# A nanobody against YurK, mutation by mutation

An aspartate in a loop of YurK, a putative helix-turn-helix transcriptional regulator from Actinomycetes, lay against three side chains of the starting nanobody. Beside it, a leucine and a histidine at the start of a helix met the nanobody's CDR3 loop.

The target, possibly one domain of the protein: MGDALEGPEPLHKQIAGIMRRRIQDGTYRPNQRVPSESELCDEFDVSRRTVRAAYAILAEEELIVTSPGRGTFVRVPPE

The starting nanobody: QVQLQESGGGLVQAGGSLRLSCAASGTDFSSSAFGWYRQAPGKQREWVAGISRRGRAYYADFVKGRFTISRDNAKNTVFLQMNSLKPEDTAVYYCNRWLEGPSDKMSPWGKGTQVTVSS

Here is the predicted structure of the unmutated complex.
């Protein structure tokens, strides 16, 4: 249930939900690097486009930020 | 656009088995994820199982352990092996894309294939 893909929702939304939960429960802490696109593709057996779409959701929700050349990180919450 | 045709349904006794097939036509079968869905009379269509483009299988809790989803990319076909069937599995079964991104859309639903499980 928790980290498995299932249900009718599109895969990118499911992956975003899993990653959001990992951020919220502290699996990834503020300023911690989240998995690369390649690492998530391997974990979920989905295309890079799918992972990119999932990360776009998380970025729009201000949960992650991409630092060019350094990777993608859990965003530090504003005060 | 992918076109889908389901087959393999029928009437079986409880505890029996059926193997459903979904023939897909169109481009990009091997780069797409697919799912099996079912609809019992008076109920909404529900997701049963899904298979990733490289063949990793996922199942709804109610069918895990009894059904096996698979695919044959050379034949553009998705399968659902259903074992230990129960009367509550009675439904019309459909295949369709398992949507991956915001620009993906479901294909038009096929006519489905009827599975009827008698006690």

All structures and effects described here were computed, and none was confirmed by experiment. Residues are numbered sequentially along each chain, without an antibody numbering scheme. Each mutant was compared with the working design, the best nanobody up to that point.

## E100R

Glu100 in CDR3 lay against target Leu11 and hydrogen-bonded to His12 and Thr50. Arginine made a far poorer predicted binder, with no reliable pose. A long, positive side chain probably cannot replace a carboxylate that accepts hydrogen bonds.

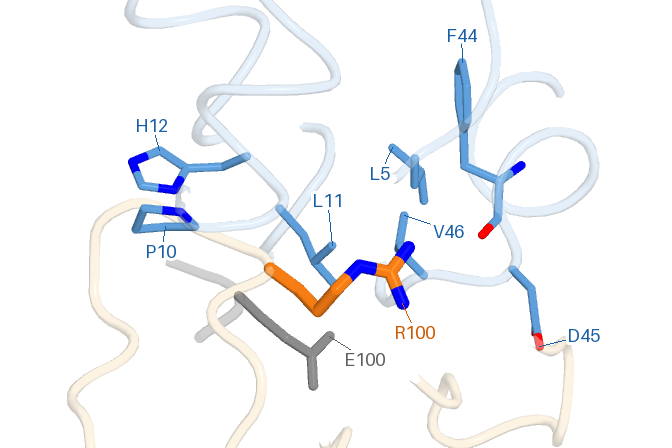
E100R laid onto the earlier pose near target Leu11 and His12, with the old side chain gray, the new one orange and target residues blue. Only one of the repeated predictions is pictured each time, with dashes for its possible hydrogen bonds; the text follows the consensus of the predictions, so the two can differ.

## S52Q

Ser52 in CDR2 touched and hydrogen-bonded to target Asp45. Glutamine was predicted to be tolerated, with no real gain, so serine stayed. The longer side chain reached the backbone of target Phe44 and Asp45, but the nanobody's Glu100 lost its bond to target Thr50, perhaps offsetting this.

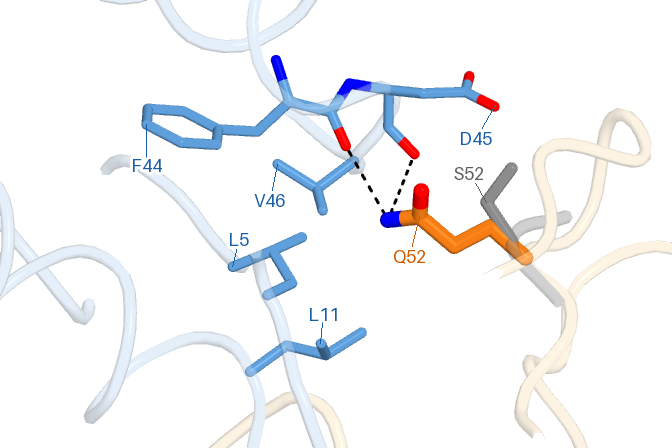
S52Q beside target Phe44 and Asp45.

## P102A

Pro102 in CDR3 rested on target His12. The alanine mutant was a poorer predicted binder and could not be placed confidently. Proline's ring may both supply contact and stiffen the loop.

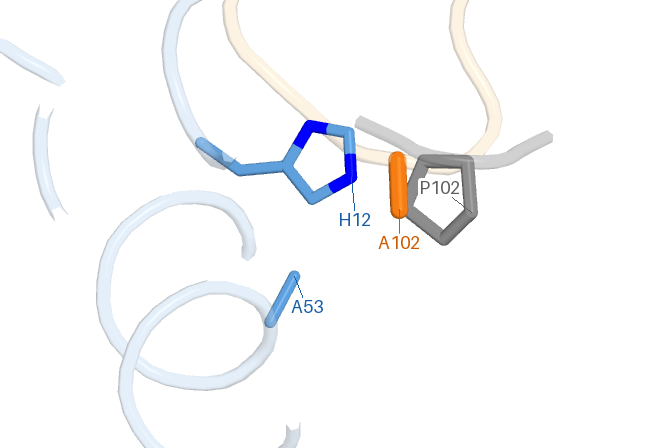
P102A laid onto the earlier pose near target His12 and Ala53.

## S32N/G101T/M106R

Gly101 grazed target His12, while Ser32 in CDR1 and Met106 in CDR3 had no steady partners. Together, the mutations were predicted to be damaging, and the pose became uncertain. Losing glycine's flexibility might matter, but the sparse contacts do not explain the result.

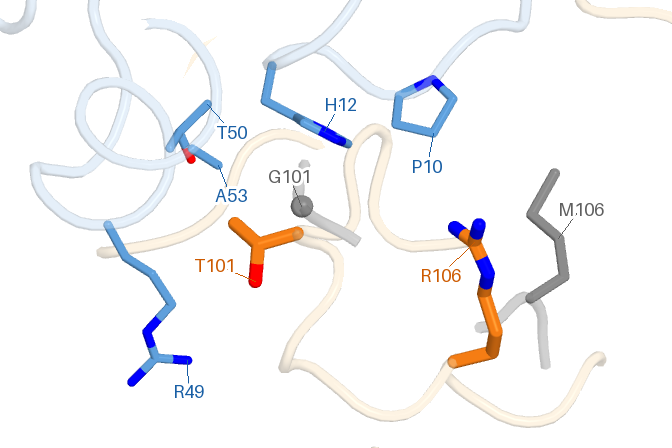
G101T and M106R with target Pro10, His12 and Thr50.

## L99F

Leu99 in CDR3 packed against target Pro10 and made a backbone-to-backbone hydrogen bond with Leu11. Phenylalanine gave a poorer predicted binder with no dependable pose. Although also hydrophobic, its rigid ring may fit badly where the two backbones meet.

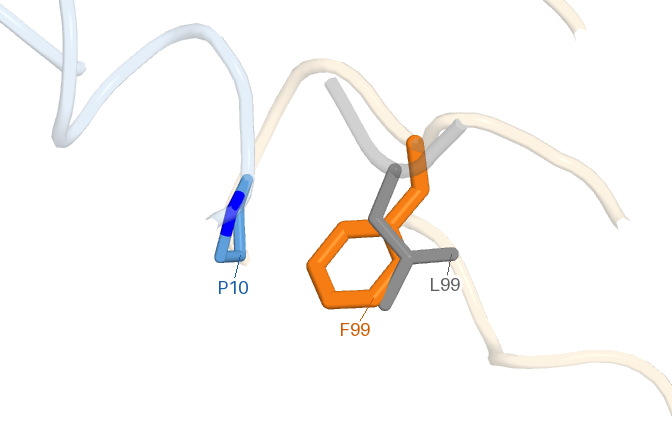
L99F beside target Pro10.

## S52Y/W98L/E100A

Trp98 in CDR3 covered target Leu5, Glu6 and Leu11, while Ser52 bonded to target Asp45 and Glu100 to His12 and Thr50. The combination was predicted to be severely damaging and left no clear pose. It removed a broad ring and two polar contacts' side chains at once, so the blame cannot be divided.

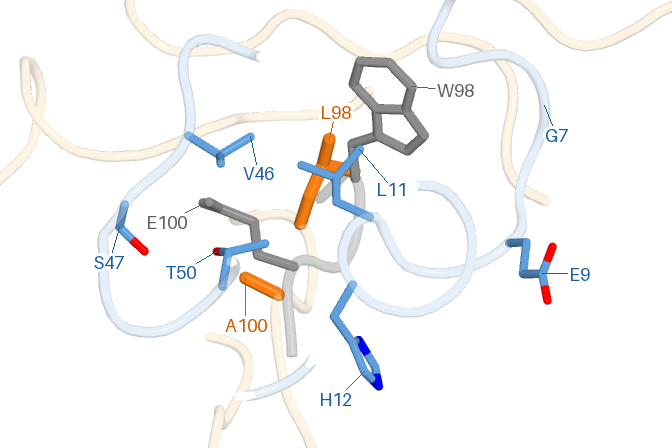
E100A and W98L near target Leu11, His12 and Thr50.

## E100D

Aspartate kept the charge of Glu100, the partner of target His12 and Thr50, on a side chain one carbon shorter. This mutant was a poorer predicted binder, without a settled pose, though it suffered less than the arginine mutant. Reach apparently mattered as well as charge.

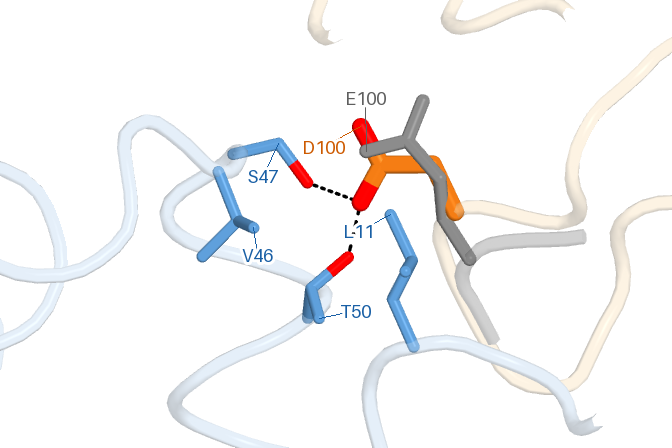
E100D near target Leu11, Ser47 and Thr50.

## S52K

Lysine replaced the serine that bonded to target Asp45. Despite the opposite charges, the mutation was predicted to be highly damaging, and no convincing pose emerged. Since glutamine had fitted, length alone seems an unlikely cause; a charged amine may be hard to accommodate against this loop.

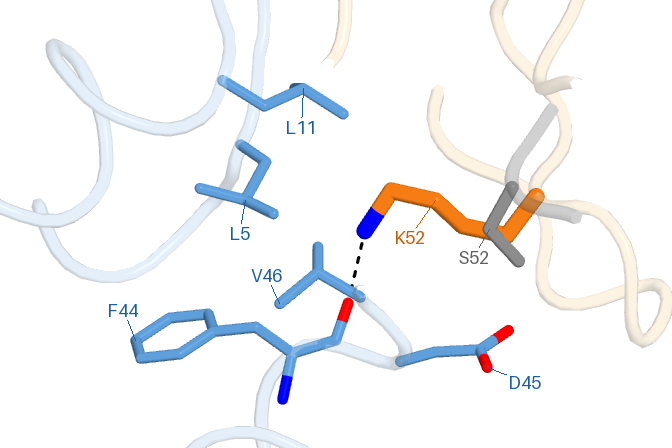
S52K beside target Phe44 and Asp45.

## R53K

Arg53 in CDR2 only brushed target Val46 and Ser47. Lysine produced a poorer predicted binder whose placement was uncertain. Such faint contacts offer no explanation.

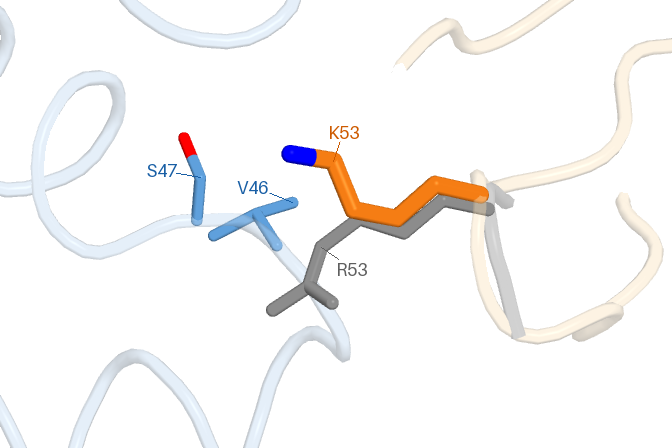
R53K near target Val46 and Ser47.

## P102T

Threonine took the place of the proline lying on target His12. It was predicted to be damaging and gave no trustworthy pose. Together with the alanine result, this suggested a need for the ring itself.

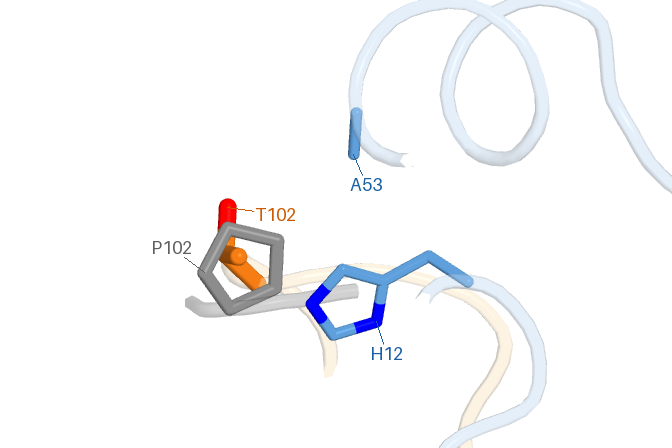
P102T near target His12 and Ala53.

## A33Y/S103E/M106Q

Ala33 in CDR1 scarcely reached target Leu11, and Ser103 and Met106 had no lasting contacts. The set was predicted to be tolerated but offered no advantage and was not kept. Tyr33 packed against target Leu11, Asp45 and Val46 and bonded to the backbone of the latter two, while Glu103 grazed target Arg49 and Gln106 found no partner. Glu100 shifted its packing from target Leu11 to Thr50. The added contacts thus did not translate into a predicted gain.

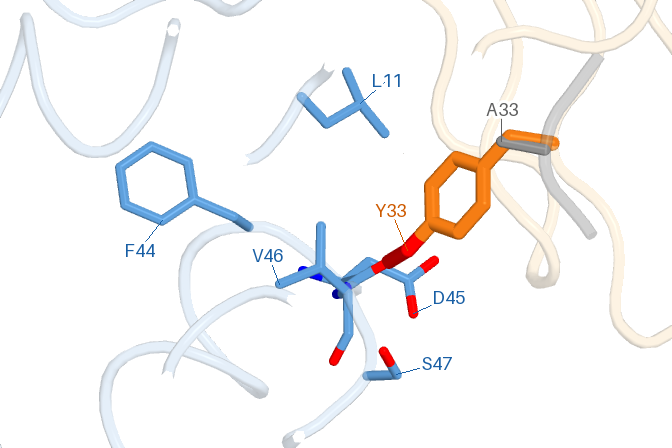
A33Y among target Leu11, Asp45 and Val46.

## A33F/R56N/Y59R

Ala33 lay just within reach of target Leu11. In CDR2, Arg56 touched target Asp45 and bonded to the Glu43 backbone, whereas Tyr59 had no steady contact. The mutant was a better predicted binder and became the working design.

Phe33 packed against target Leu11, Asp45 and Val46, Asn56 only skimmed Asp45, and Arg59 had no regular partner. The nanobody's Arg53 gained a bond to the target Asp45 backbone. Covering the hydrophobic leucine and valine plausibly helped, but tyrosine had covered them too, and none of the three mutations was tested alone.

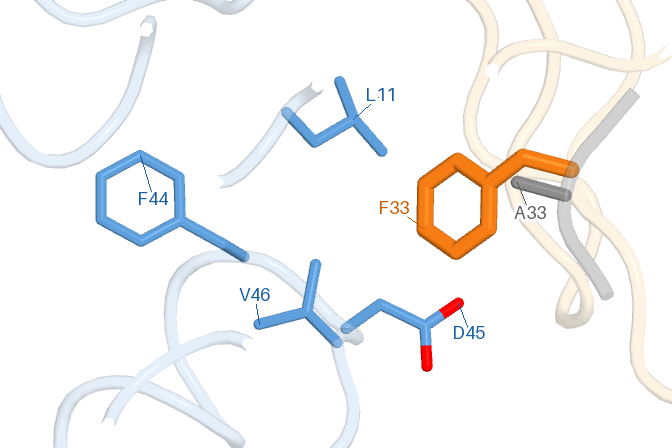
A33F among target Leu11, Asp45 and Val46.

## F33Y/S52K/L99Y

These mutations altered Phe33 on target Leu11, Asp45 and Val46, Ser52 on Asp45, and Leu99 on Pro10. The result was a much poorer predicted binder lacking a reliable pose. S52K, already harmful alone, may have been enough, so little could be learned about either tyrosine.

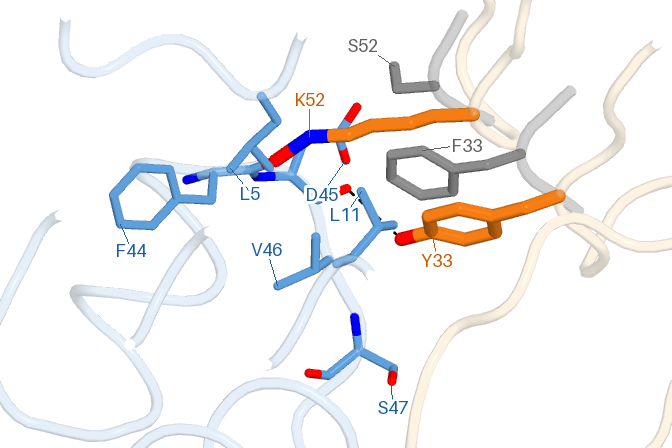
F33Y and S52K near target Leu11, Asp45 and Val46.

## E100K

Glu100 now hydrogen-bonded to target Leu11, His12, Ser47 and Thr50, partly through its backbone. Lysine was predicted to be very damaging, and the complex could not be modelled confidently. As with arginine, a donor had replaced an acceptor, probably disrupting this network.

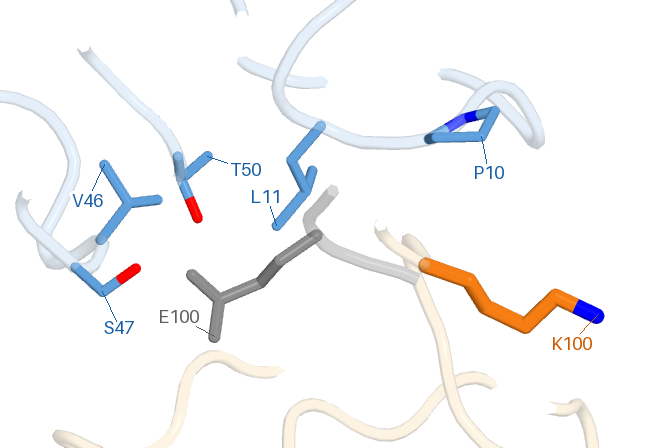
E100K laid onto the earlier pose near target Leu11, Ser47 and Thr50.

## S52Q with Phe33, Asn56 and Arg59

Ser52 still touched and bonded to target Asp45. In this background, glutamine was predicted to be strongly advantageous, and the mutant became the working design.

Gln52 again bonded to the backbone of target Phe44 and Asp45. The nanobody's Asn56 gained a bond to Asp45 and Trp98 regained target Glu6, although Phe33, Arg53 and Arg54 each gave up a contact with Asp45. This time Glu100 kept its bond to target Thr50. The new neighbours may have let glutamine fit without disturbing CDR3, a reason to retest neutral mutations when their surroundings change.

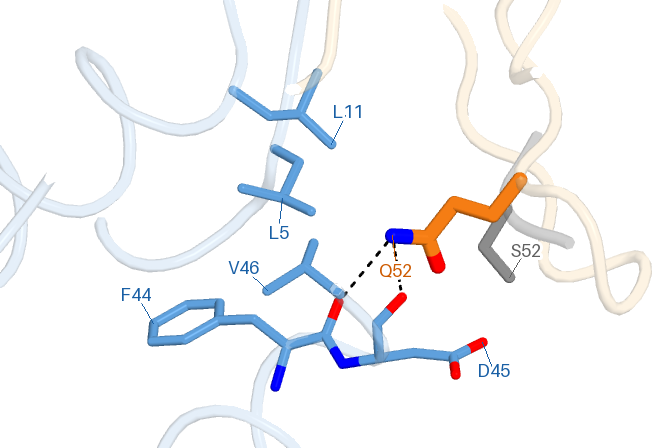
S52Q beside target Phe44, Asp45 and Val46.

## W98L/L99H/E100V

These consecutive CDR3 residues spanned target Leu5, Glu6, Pro10, Leu11 and His12, with Glu100 also reaching Val46, Ser47 and Thr50. Replacing all three yielded a far poorer predicted binder with no definite pose. Lost ring packing and the missing carboxylate could both have contributed.

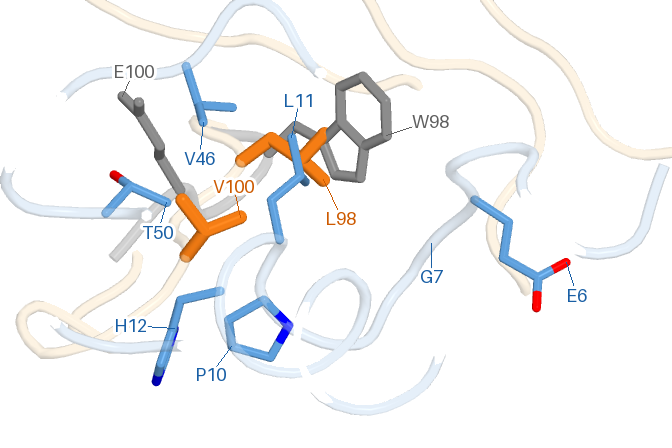
E100V and W98L laid onto the earlier pose near target Glu6, Leu11 and Thr50.

## Q52F/Y58W/G101S

Gln52 bonded to the backbone of target Phe44 and Asp45, Tyr58 in CDR2 lay on target Leu5, and Gly101 grazed His12 and Thr50. The trio was predicted to be badly damaging, leaving the pose unresolved. Phenylalanine cannot make glutamine's side-chain bonds, though the other mutations may share responsibility.

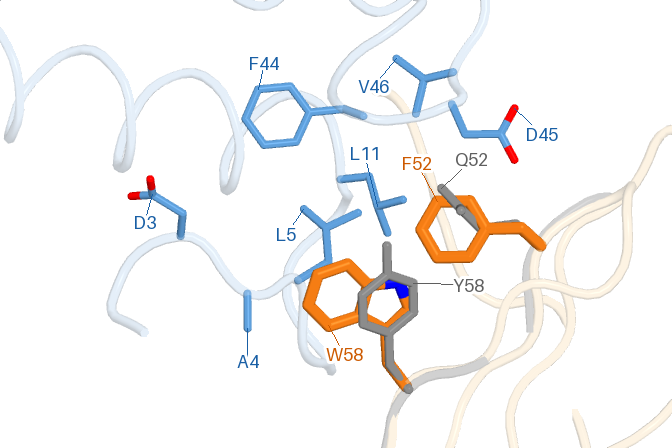
Q52F and Y58W laid onto the earlier pose near target Leu5, Phe44 and Asp45.

## R54F/Y58F/L99N

Arg54 in CDR2 formed a salt bridge with target Asp45, while Tyr58 and Leu99 packed against target Leu5 and Pro10, respectively. This mutant was a much poorer predicted binder and had no credible pose. Removing the charge pair and putting a polar group against the proline are both plausible causes.

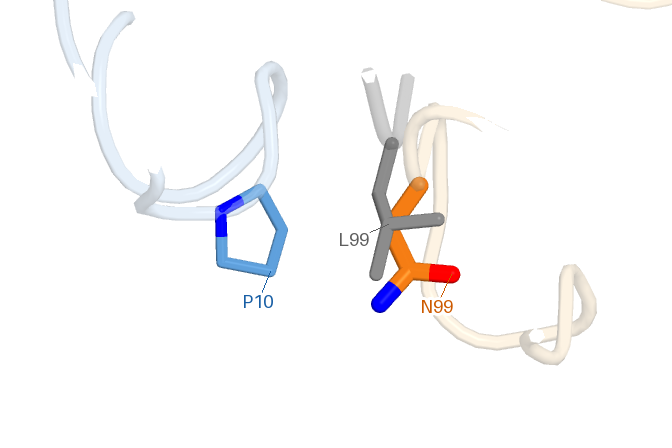
L99N beside target Pro10.

## What YurK wants from a binder

The best design carried A33F/S52Q/R56N/Y59R. It was a far better predicted binder than the start, although its modelled interface was only moderately confident.

Its sequence: QVQLQESGGGLVQAGGSLRLSCAASGTDFSSSFFGWYRQAPGKQREWVAGIQRRGNAYRADFVKGRFTISRDNAKNTVFLQMNSLKPEDTAVYYCNRWLEGPSDKMSPWGKGTQVTVSS

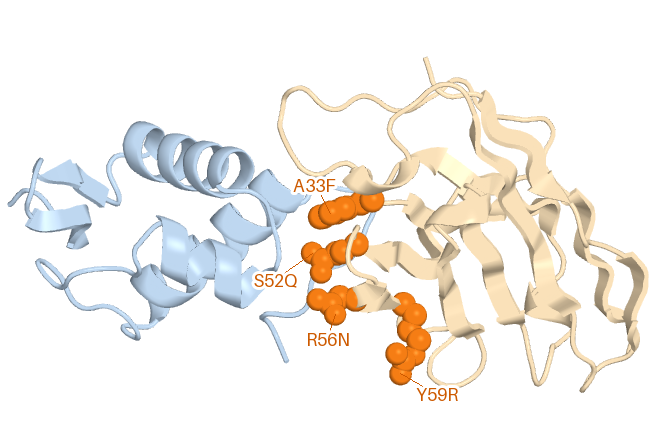
The final complex, with the target pale blue, the nanobody pale orange and side chains that differ from the start as orange spheres.

The predictions favor glutamate at nanobody position 100, with the charge and reach to bond to target Ser47 and Thr50. Around it they favor Leu99 on target Pro10, with its backbone paired to Leu11, and Pro102 on target His12 and Ala53. In the final model, aromatic side chains covered the rest of this face: Trp98, Tyr58 and framework Trp47 lay along target Leu5 to Pro8, and Phe33 lay on Leu11 and Val46, though their individual contributions were not isolated.

At the target's Asp45 loop, the predictions favor a neutral hydrogen-bonding glutamine at position 52, in the company of Phe33, Asn56 and Arg59, with Arg54 supplying the salt bridge. They argue against positive charge or a shorter acid at 100, lysine at 52 or 53, phenylalanine at 99, and replacing the proline at 102.